# Mutating a nanobody against a Microbacterium DUF3263 domain-containing protein

Target sequence: MASWPAMPAPTPADLLDFERAHPRHNGSKEEKIIRELGIGPARYYQLLARVAASPEGMQHDPLTARRVRERGSRRLVA

Starting nanobody (VHH): EVQLQASGGGLVQPGGSLRLSCAASGITSSIYLVSWYRQAPGKQREVVATILNDGLTFYQDSVEGRFTISRDMAKNTVYLQMNSLKPEDTAVYFCNALVVNGEATEYWGQGTQVTVSS

The site comprises target residues E30, P41, A42, Y45, Q46, A49, R50, A53, V68, R69 and R71 to S73 in helices, and H25, R75 and L76 in loops. The nanobody initially meets it with all three CDR loops and framework residue Y37. Numbering is sequential along each chain rather than by an antibody scheme.

All structures and binding outcomes here are computer predictions, not measurements. Each step mutates the current lead, the best nanobody so far, and is compared with it.

## Step 1: L to N at position 52

L52 in CDR2 rests against target Y45. The mutation is predicted to be very harmful, leaving no reliable pose, and the starting design remains the lead. A polar amide probably cannot replace leucine's nonpolar contact with the ring.

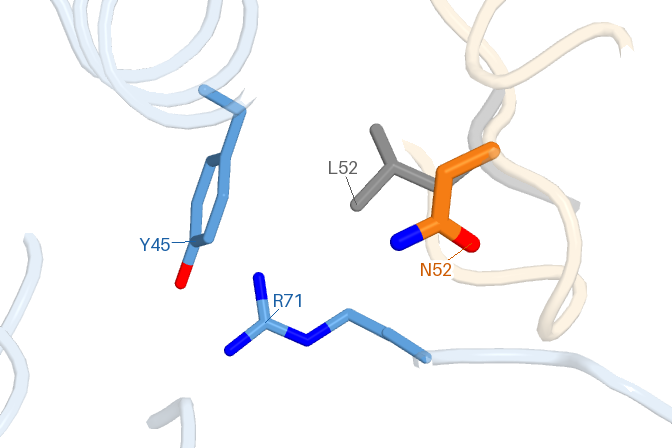
L to N at position 52 near target Y45 and R71, with the old side chain gray, the new one orange and target residues blue. In every panel, a dashed line is a polar contact in that particular model; the discussion ignores those that don't recur across predictions.

## Step 2: G to S at position 102

G102 in CDR3 grazes target A53. The variant ranks better and becomes the current lead. Serine touches A53 just as lightly, and binder E106 loses its packing on target R50, so the contacts do not explain the gain.

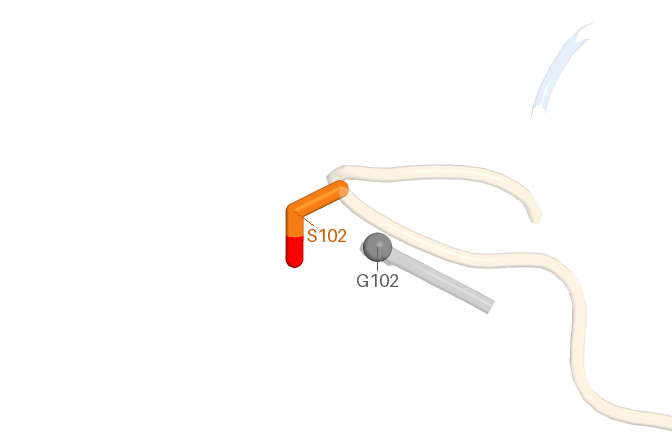
G to S at position 102, with no target residue close enough to draw.

## Step 3: N to E at position 53

In the current lead, N53 of CDR2 hydrogen-bonds to the backbone of target G72. Predicted binding is weaker, and the mutation is dropped. Glutamate only brushes target R71 and G72, although binder Y32 gains contact with R71. The lost hydrogen bond is a plausible cause.

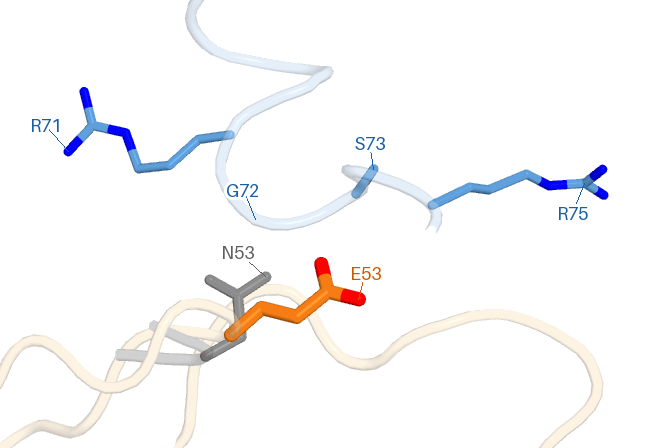
N to E at position 53, with target R71, G72, S73 and R75.

## Step 4: S to G at position 30, Y to S at 32, S to N at 102

Y32 in CDR1 contacts target A49, V68 and G72 and hydrogen-bonds to the V68 backbone. S30 skims target S73 and R75, and S102 skims A53. The variant ranks far worse, has no dependable pose and is discarded. Losing the aromatic ring is the likeliest cause, though it is not isolated.

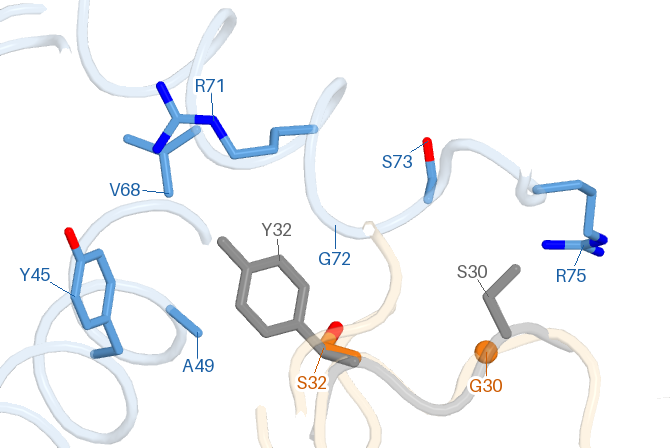
Y to S at position 32 and S to G at 30, with target A49, V68, G72 and S73.

## Step 5: L to K at position 56

L56 in CDR2 lies against target H25. Lysine is predicted to destabilize the complex greatly and is not kept. No clear pose emerges, perhaps because a positive charge suits neither this contact nor the nearby target R71.

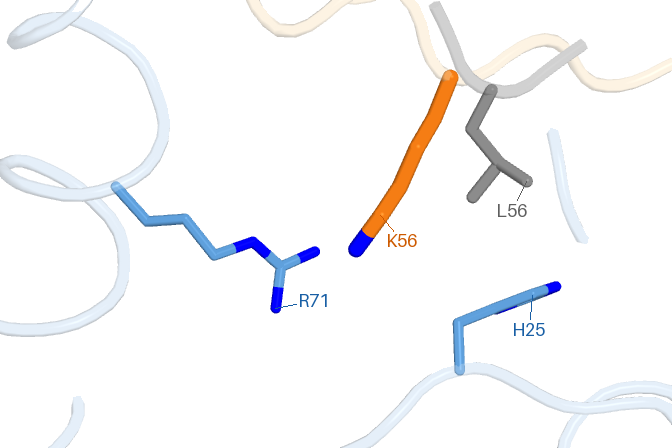
L to K at position 56, with target H25 and R71.

## Step 6: Y to N at position 32, L to Y at 33, N to I at 101

Y32 covers target A49, V68 and G72, its neighbor L33 meets target Q46, and N101 in CDR3 just reaches target R69. The variant is far inferior by the score, cannot be placed reliably and is dropped. Ring loss at 32 or crowding at 33 could be responsible.

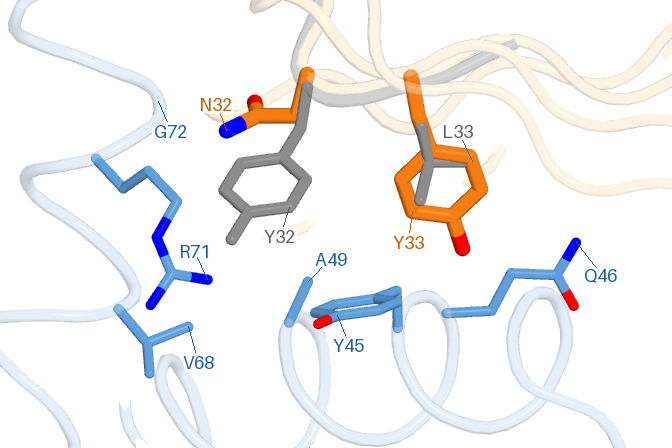
L to Y at position 33 and Y to N at 32, with target Y45, Q46, A49 and V68.

## Step 7: Y to W at position 32, E to W at 106

Y32 sits by target V68, while E106 in CDR3 now only grazes target R50. The pair is predicted to be harmless but no better, so the lead stands. The pose changes, however: W32 meets target H25, E30, P41 and A42, and W106 meets Y45 and R71. The tie therefore says little about whether tryptophan fits the original pose.

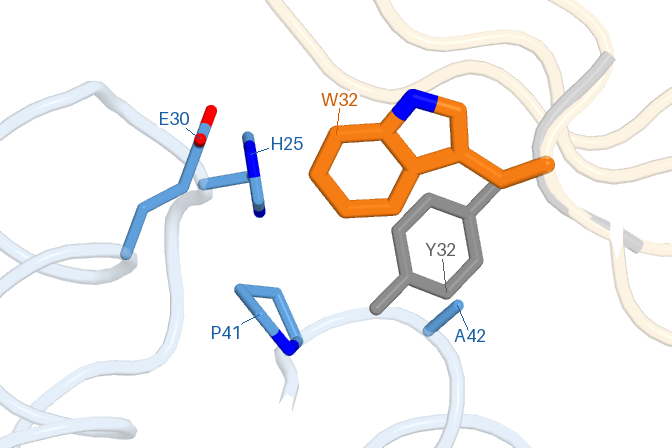
Y to W at position 32, with target H25, E30, P41 and A42.

## Step 8: A to D at position 104

A104 in CDR3 presses against target R50. Predicted binding is much weaker, with no credible pose, and alanine stays. Aspartate might seem a natural partner for arginine, but this close contact may lack room for a carboxylate.

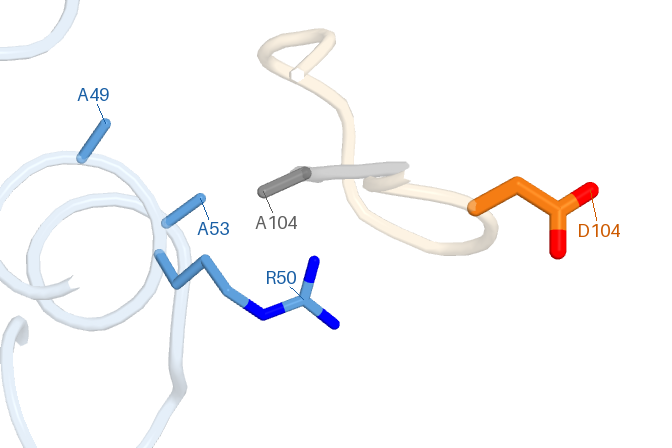
A to D at position 104, with target A49, R50 and A53.

## Step 9: Y to R at position 32, L to Q at 52

Y32 lies on target A49, V68 and G72, and L52 on target Y45. The pair is predicted to be very harmful and is rejected, with no settled pose. Both contacts become more polar, and the glutamine echoes step 1, but neither mutation is isolated.

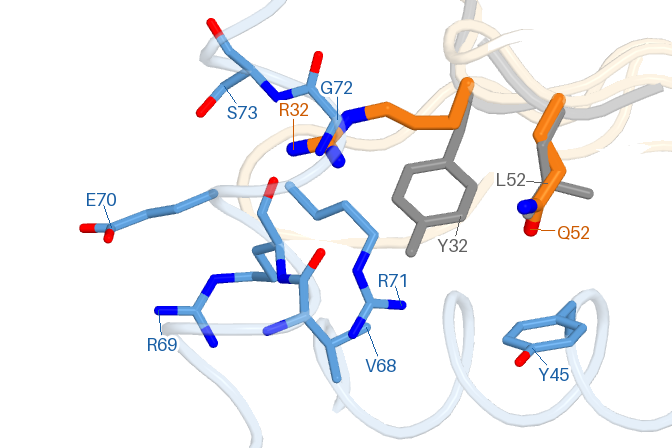
Y to R at position 32 and L to Q at 52, with target Y45, V68, R71 and G72.

## Step 10: D to E at position 54

D54 in CDR2 has no lasting target contact. The variant ranks about the same and is not adopted. The longer glutamate reaches target R71, but that contact alone brings no evident benefit.

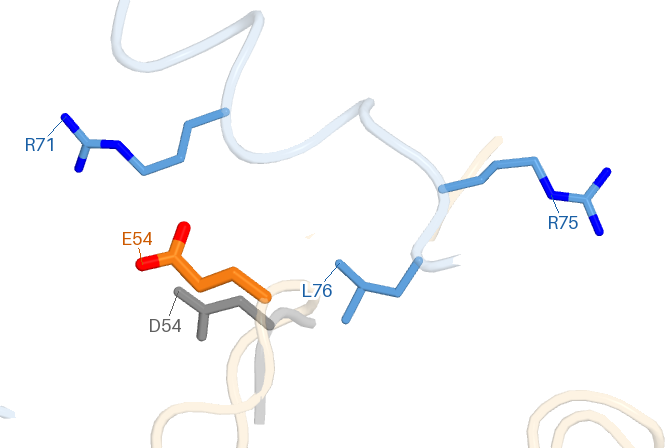
D to E at position 54, with target R71, R75 and L76.

## Step 11: S to D at position 29, Y to F at 32

S29 in CDR1 makes no consistent contact, while Y32 hydrogen-bonds to the target V68 backbone. The pair is predicted to be helpful and enters the lead. D29 also stays free. F32 loses the hydrogen bond but contacts target A49, V68, R71 and G72, while binder L98 and E106 regain packing on target Q46 and R50, respectively. The ring seems to matter more than its hydroxyl, though D29 may contribute.

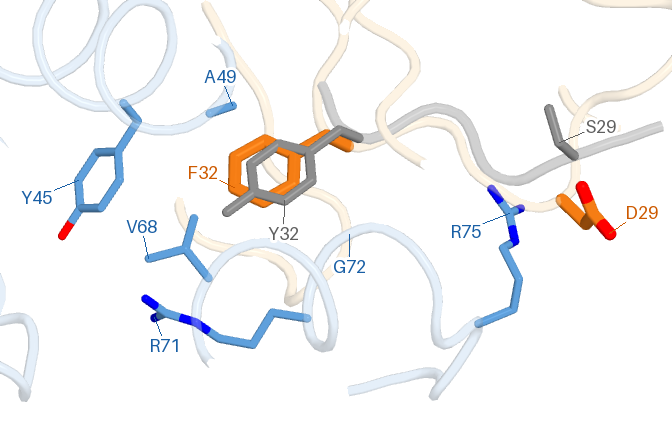
Y to F at position 32 and S to D at 29, with target A49, V68, R71 and G72.

## Step 12: D to E at position 54, L to V at 56, E to S at 103

D54 has no stable partner, L56 touches target H25, and E103 in CDR3 skims target A53. Together the mutations are predicted to stabilize the complex, and all are carried forward.

E54 now forms a salt bridge with target R71 and contacts R75, while V56 and S103 keep their predecessors' contacts. Binder F32 gains target Y45 and binder V100 gains A49, though binder S35 loses its hydrogen bond to Q46. The salt bridge may help, but E54 alone was neutral in step 10, so credit belongs to the combination.

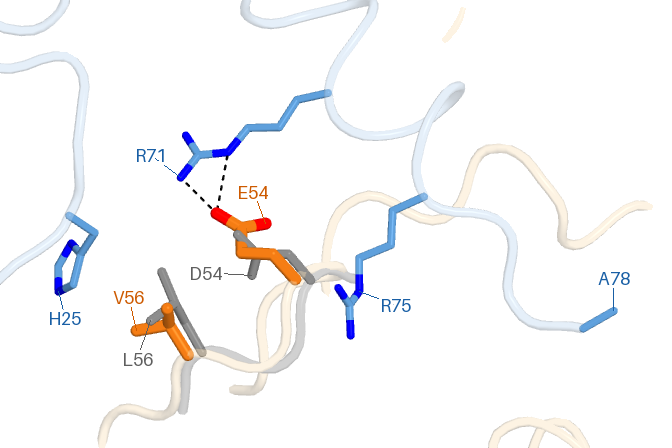
D to E at position 54 and L to V at 56, with target H25, R71 and R75.

## Step 13: L to S at position 33, N to G at 53, E to M at 54

L33 contacts target Y45 and Q46, N53 bonds to the target G72 backbone, and E54 pairs with target R71. The variant ranks far worse and is set aside. S33 loses contact, G53 only brushes G72, and M54 shifts to Y45. New contacts from binder S30 and I31 apparently cannot offset the lost packing and polar bonds.

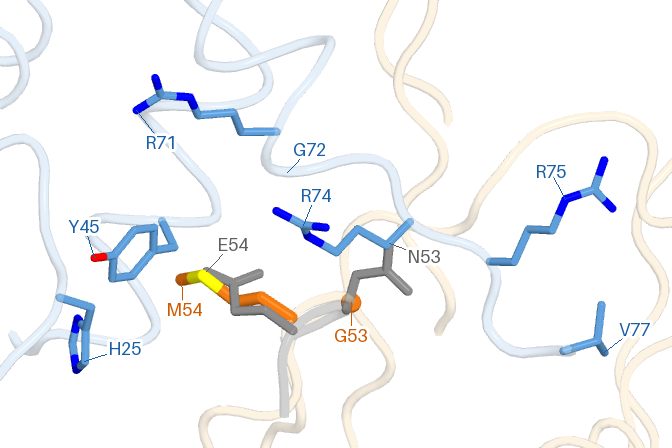
N to G at position 53 and E to M at 54, with target Y45, R71, G72 and R75.

## Step 14: S to I at position 30, F to Y at 58, V to A at 100

F58 in CDR2 nestles among target H25, E30, P41, A42 and Y45. V100 contacts target A49 and R69, and S30 grazes G72 and S73. Predicted binding is far weaker, with no reliable pose, so the lead holds. An added hydroxyl at 58 or reduced packing at 100 could explain this.

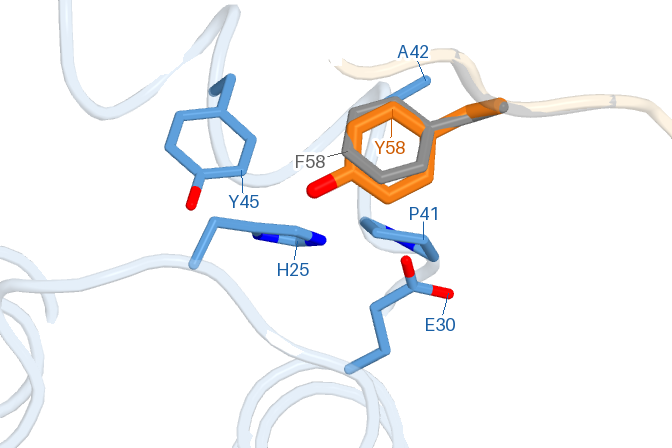
F to Y at position 58, with target H25, E30, P41, A42 and Y45.

## Step 15: I to L at position 31, N to D at 53, F to Y at 58

I31 in CDR1 lightly touches target G72, N53 bonds to its backbone, and F58 occupies the pocket by target P41. The variant is far inferior by the score, lacks a clear pose and is dropped. Aspartate lacks asparagine's hydrogen-bond donor, but Y58, shared with step 14, is also suspect.

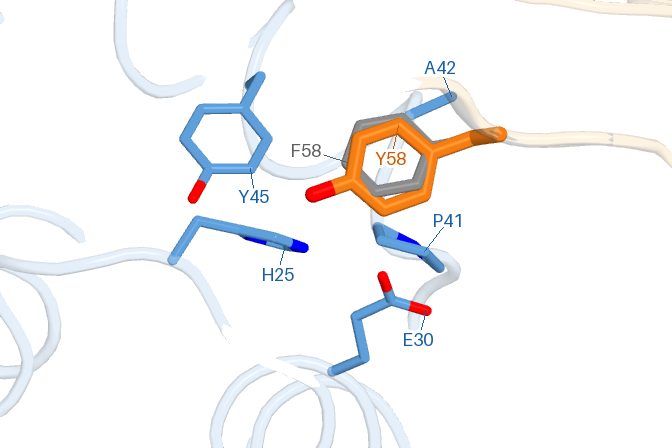
F to Y at position 58, surrounded by target H25, E30, P41, A42 and Y45.

## Step 16: F to Y at position 32, V to K at 56

F32 contacts target Y45, A49, V68 and R71, and V56 contacts target H25. The pair is predicted to destabilize the complex severely, gives no dependable pose and is rejected. Lysine is the likelier cause, since it was harmful alone in step 5 and earlier leads carried Y32.

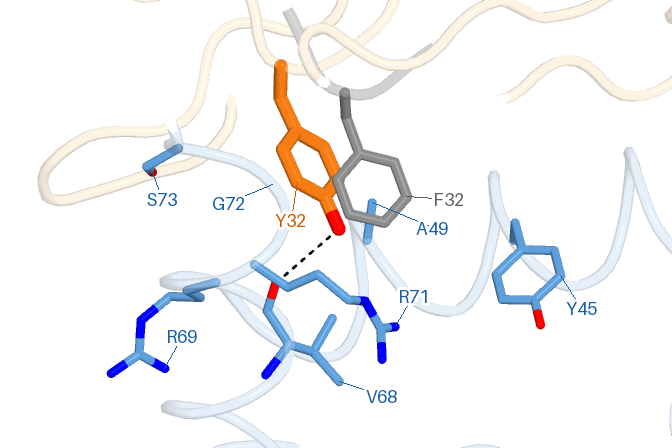
F to Y at position 32, with target Y45, A49, V68 and R71.

## Step 17: D to L at position 29, F to S at 32, N to P at 53

D29 skims target G72, S73 and L76, F32 covers the patch around target V68, and N53 bonds to the G72 backbone. The variant ranks far worse and is not kept. L29 and S32 hold no contacts, while P53 and binder I31 rest on G72. Losing both the ring and the hydrogen bond probably accounts for the fall.

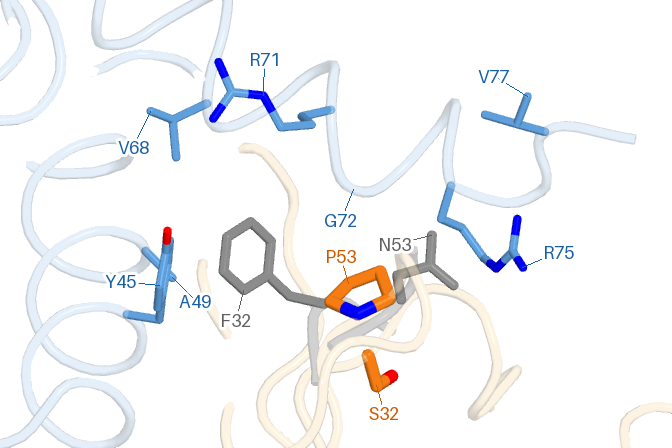
N to P at position 53 and F to S at 32, with target Y45, V68, G72 and R75.

## Step 18: F to Y at position 58

F58 lies between target H25, E30, P41, A42 and Y45. Tyrosine alone is predicted to be very harmful, leaving no credible pose, and phenylalanine stays. The pocket seems unable to accept even a hydroxyl, which could suffice to explain steps 14 and 15.

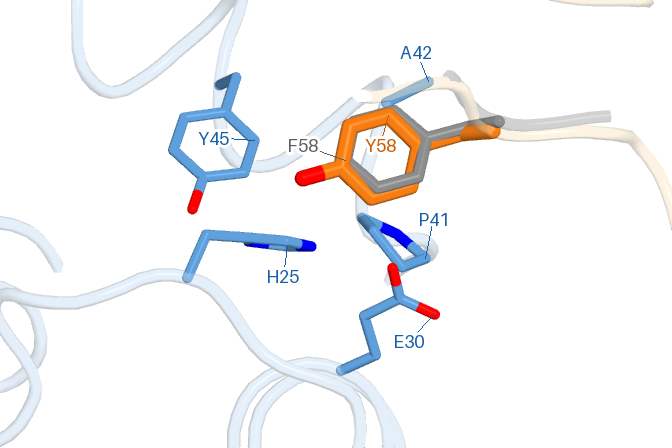
F to Y at position 58, beside target H25, E30, P41, A42 and Y45.

## Step 19: E to D at position 54, F to W at 58

E54 pairs with target R71 and touches R75, and F58 fills the pocket by target P41. Predicted binding is much weaker, no pose is reliable, and the lead is unchanged. Because earlier leads carried D54, crowding by tryptophan is the likelier cause.

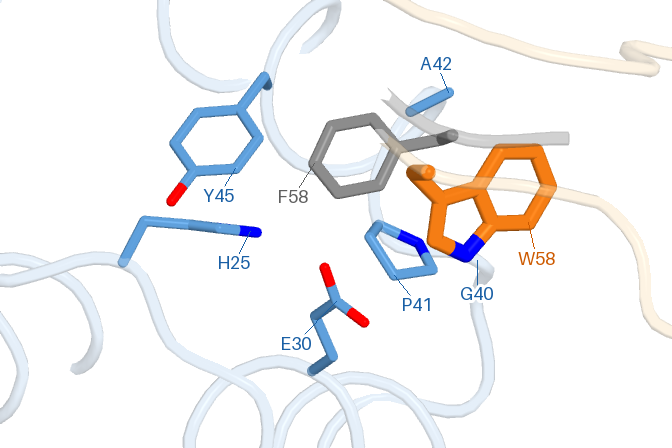
F to W at position 58, with target H25, E30, G40, P41, A42 and Y45.

## The resulting design

The best design is the lead from step 12, carrying D29, F32, E54, V56, S102 and S103. It ranks far better than the start, and its interface is predicted with confidence.

Final sequence: EVQLQASGGGLVQPGGSLRLSCAASGITDSIFLVSWYRQAPGKQREVVATILNEGVTFYQDSVEGRFTISRDMAKNTVYLQMNSLKPEDTAVYFCNALVVNSSATEYWGQGTQVTVSS

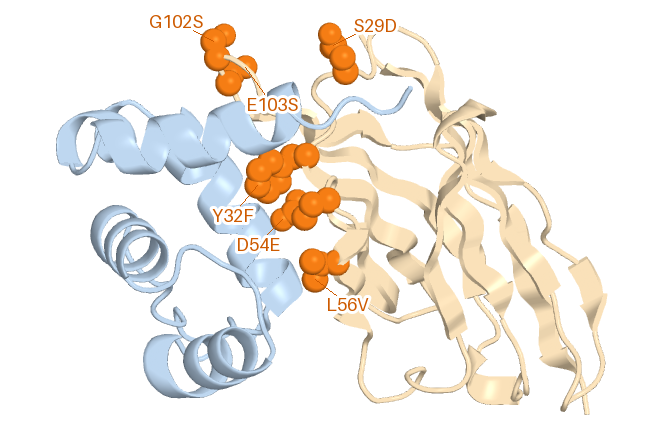
The final complex, with the target pale blue, the binder pale orange and side chains that differ from the start as orange spheres.

## What the target asks of a binder

The predictions favor a nonpolar core around target Y45: phenylalanine at binder position 58, leucine at 52, and an aromatic ring at 32, with phenylalanine in the best design. Binder L33, L98 and V100 extend this packing toward target Q46 and A49, and binder Y37 hydrogen-bonds to Q46, though none of these four was mutated alone.

Around that core, they favor valine or leucine at 56 against target H25, asparagine at 53 for the target G72 backbone, and a small alanine at 104. Binder E54 and E106 form salt bridges with target R71 and R50, respectively, although neither bridge is shown to be essential.

They disfavor rings larger than phenylalanine at 58, polar amides at 52, lysine at 56, glutamate at 53 and aspartate at 104. Nonaromatic residues at 32 also fare badly, though they appear only alongside other mutations. Despite the site's many arginines, an added acid seems to need both room and reach, and is no substitute for an existing close fit.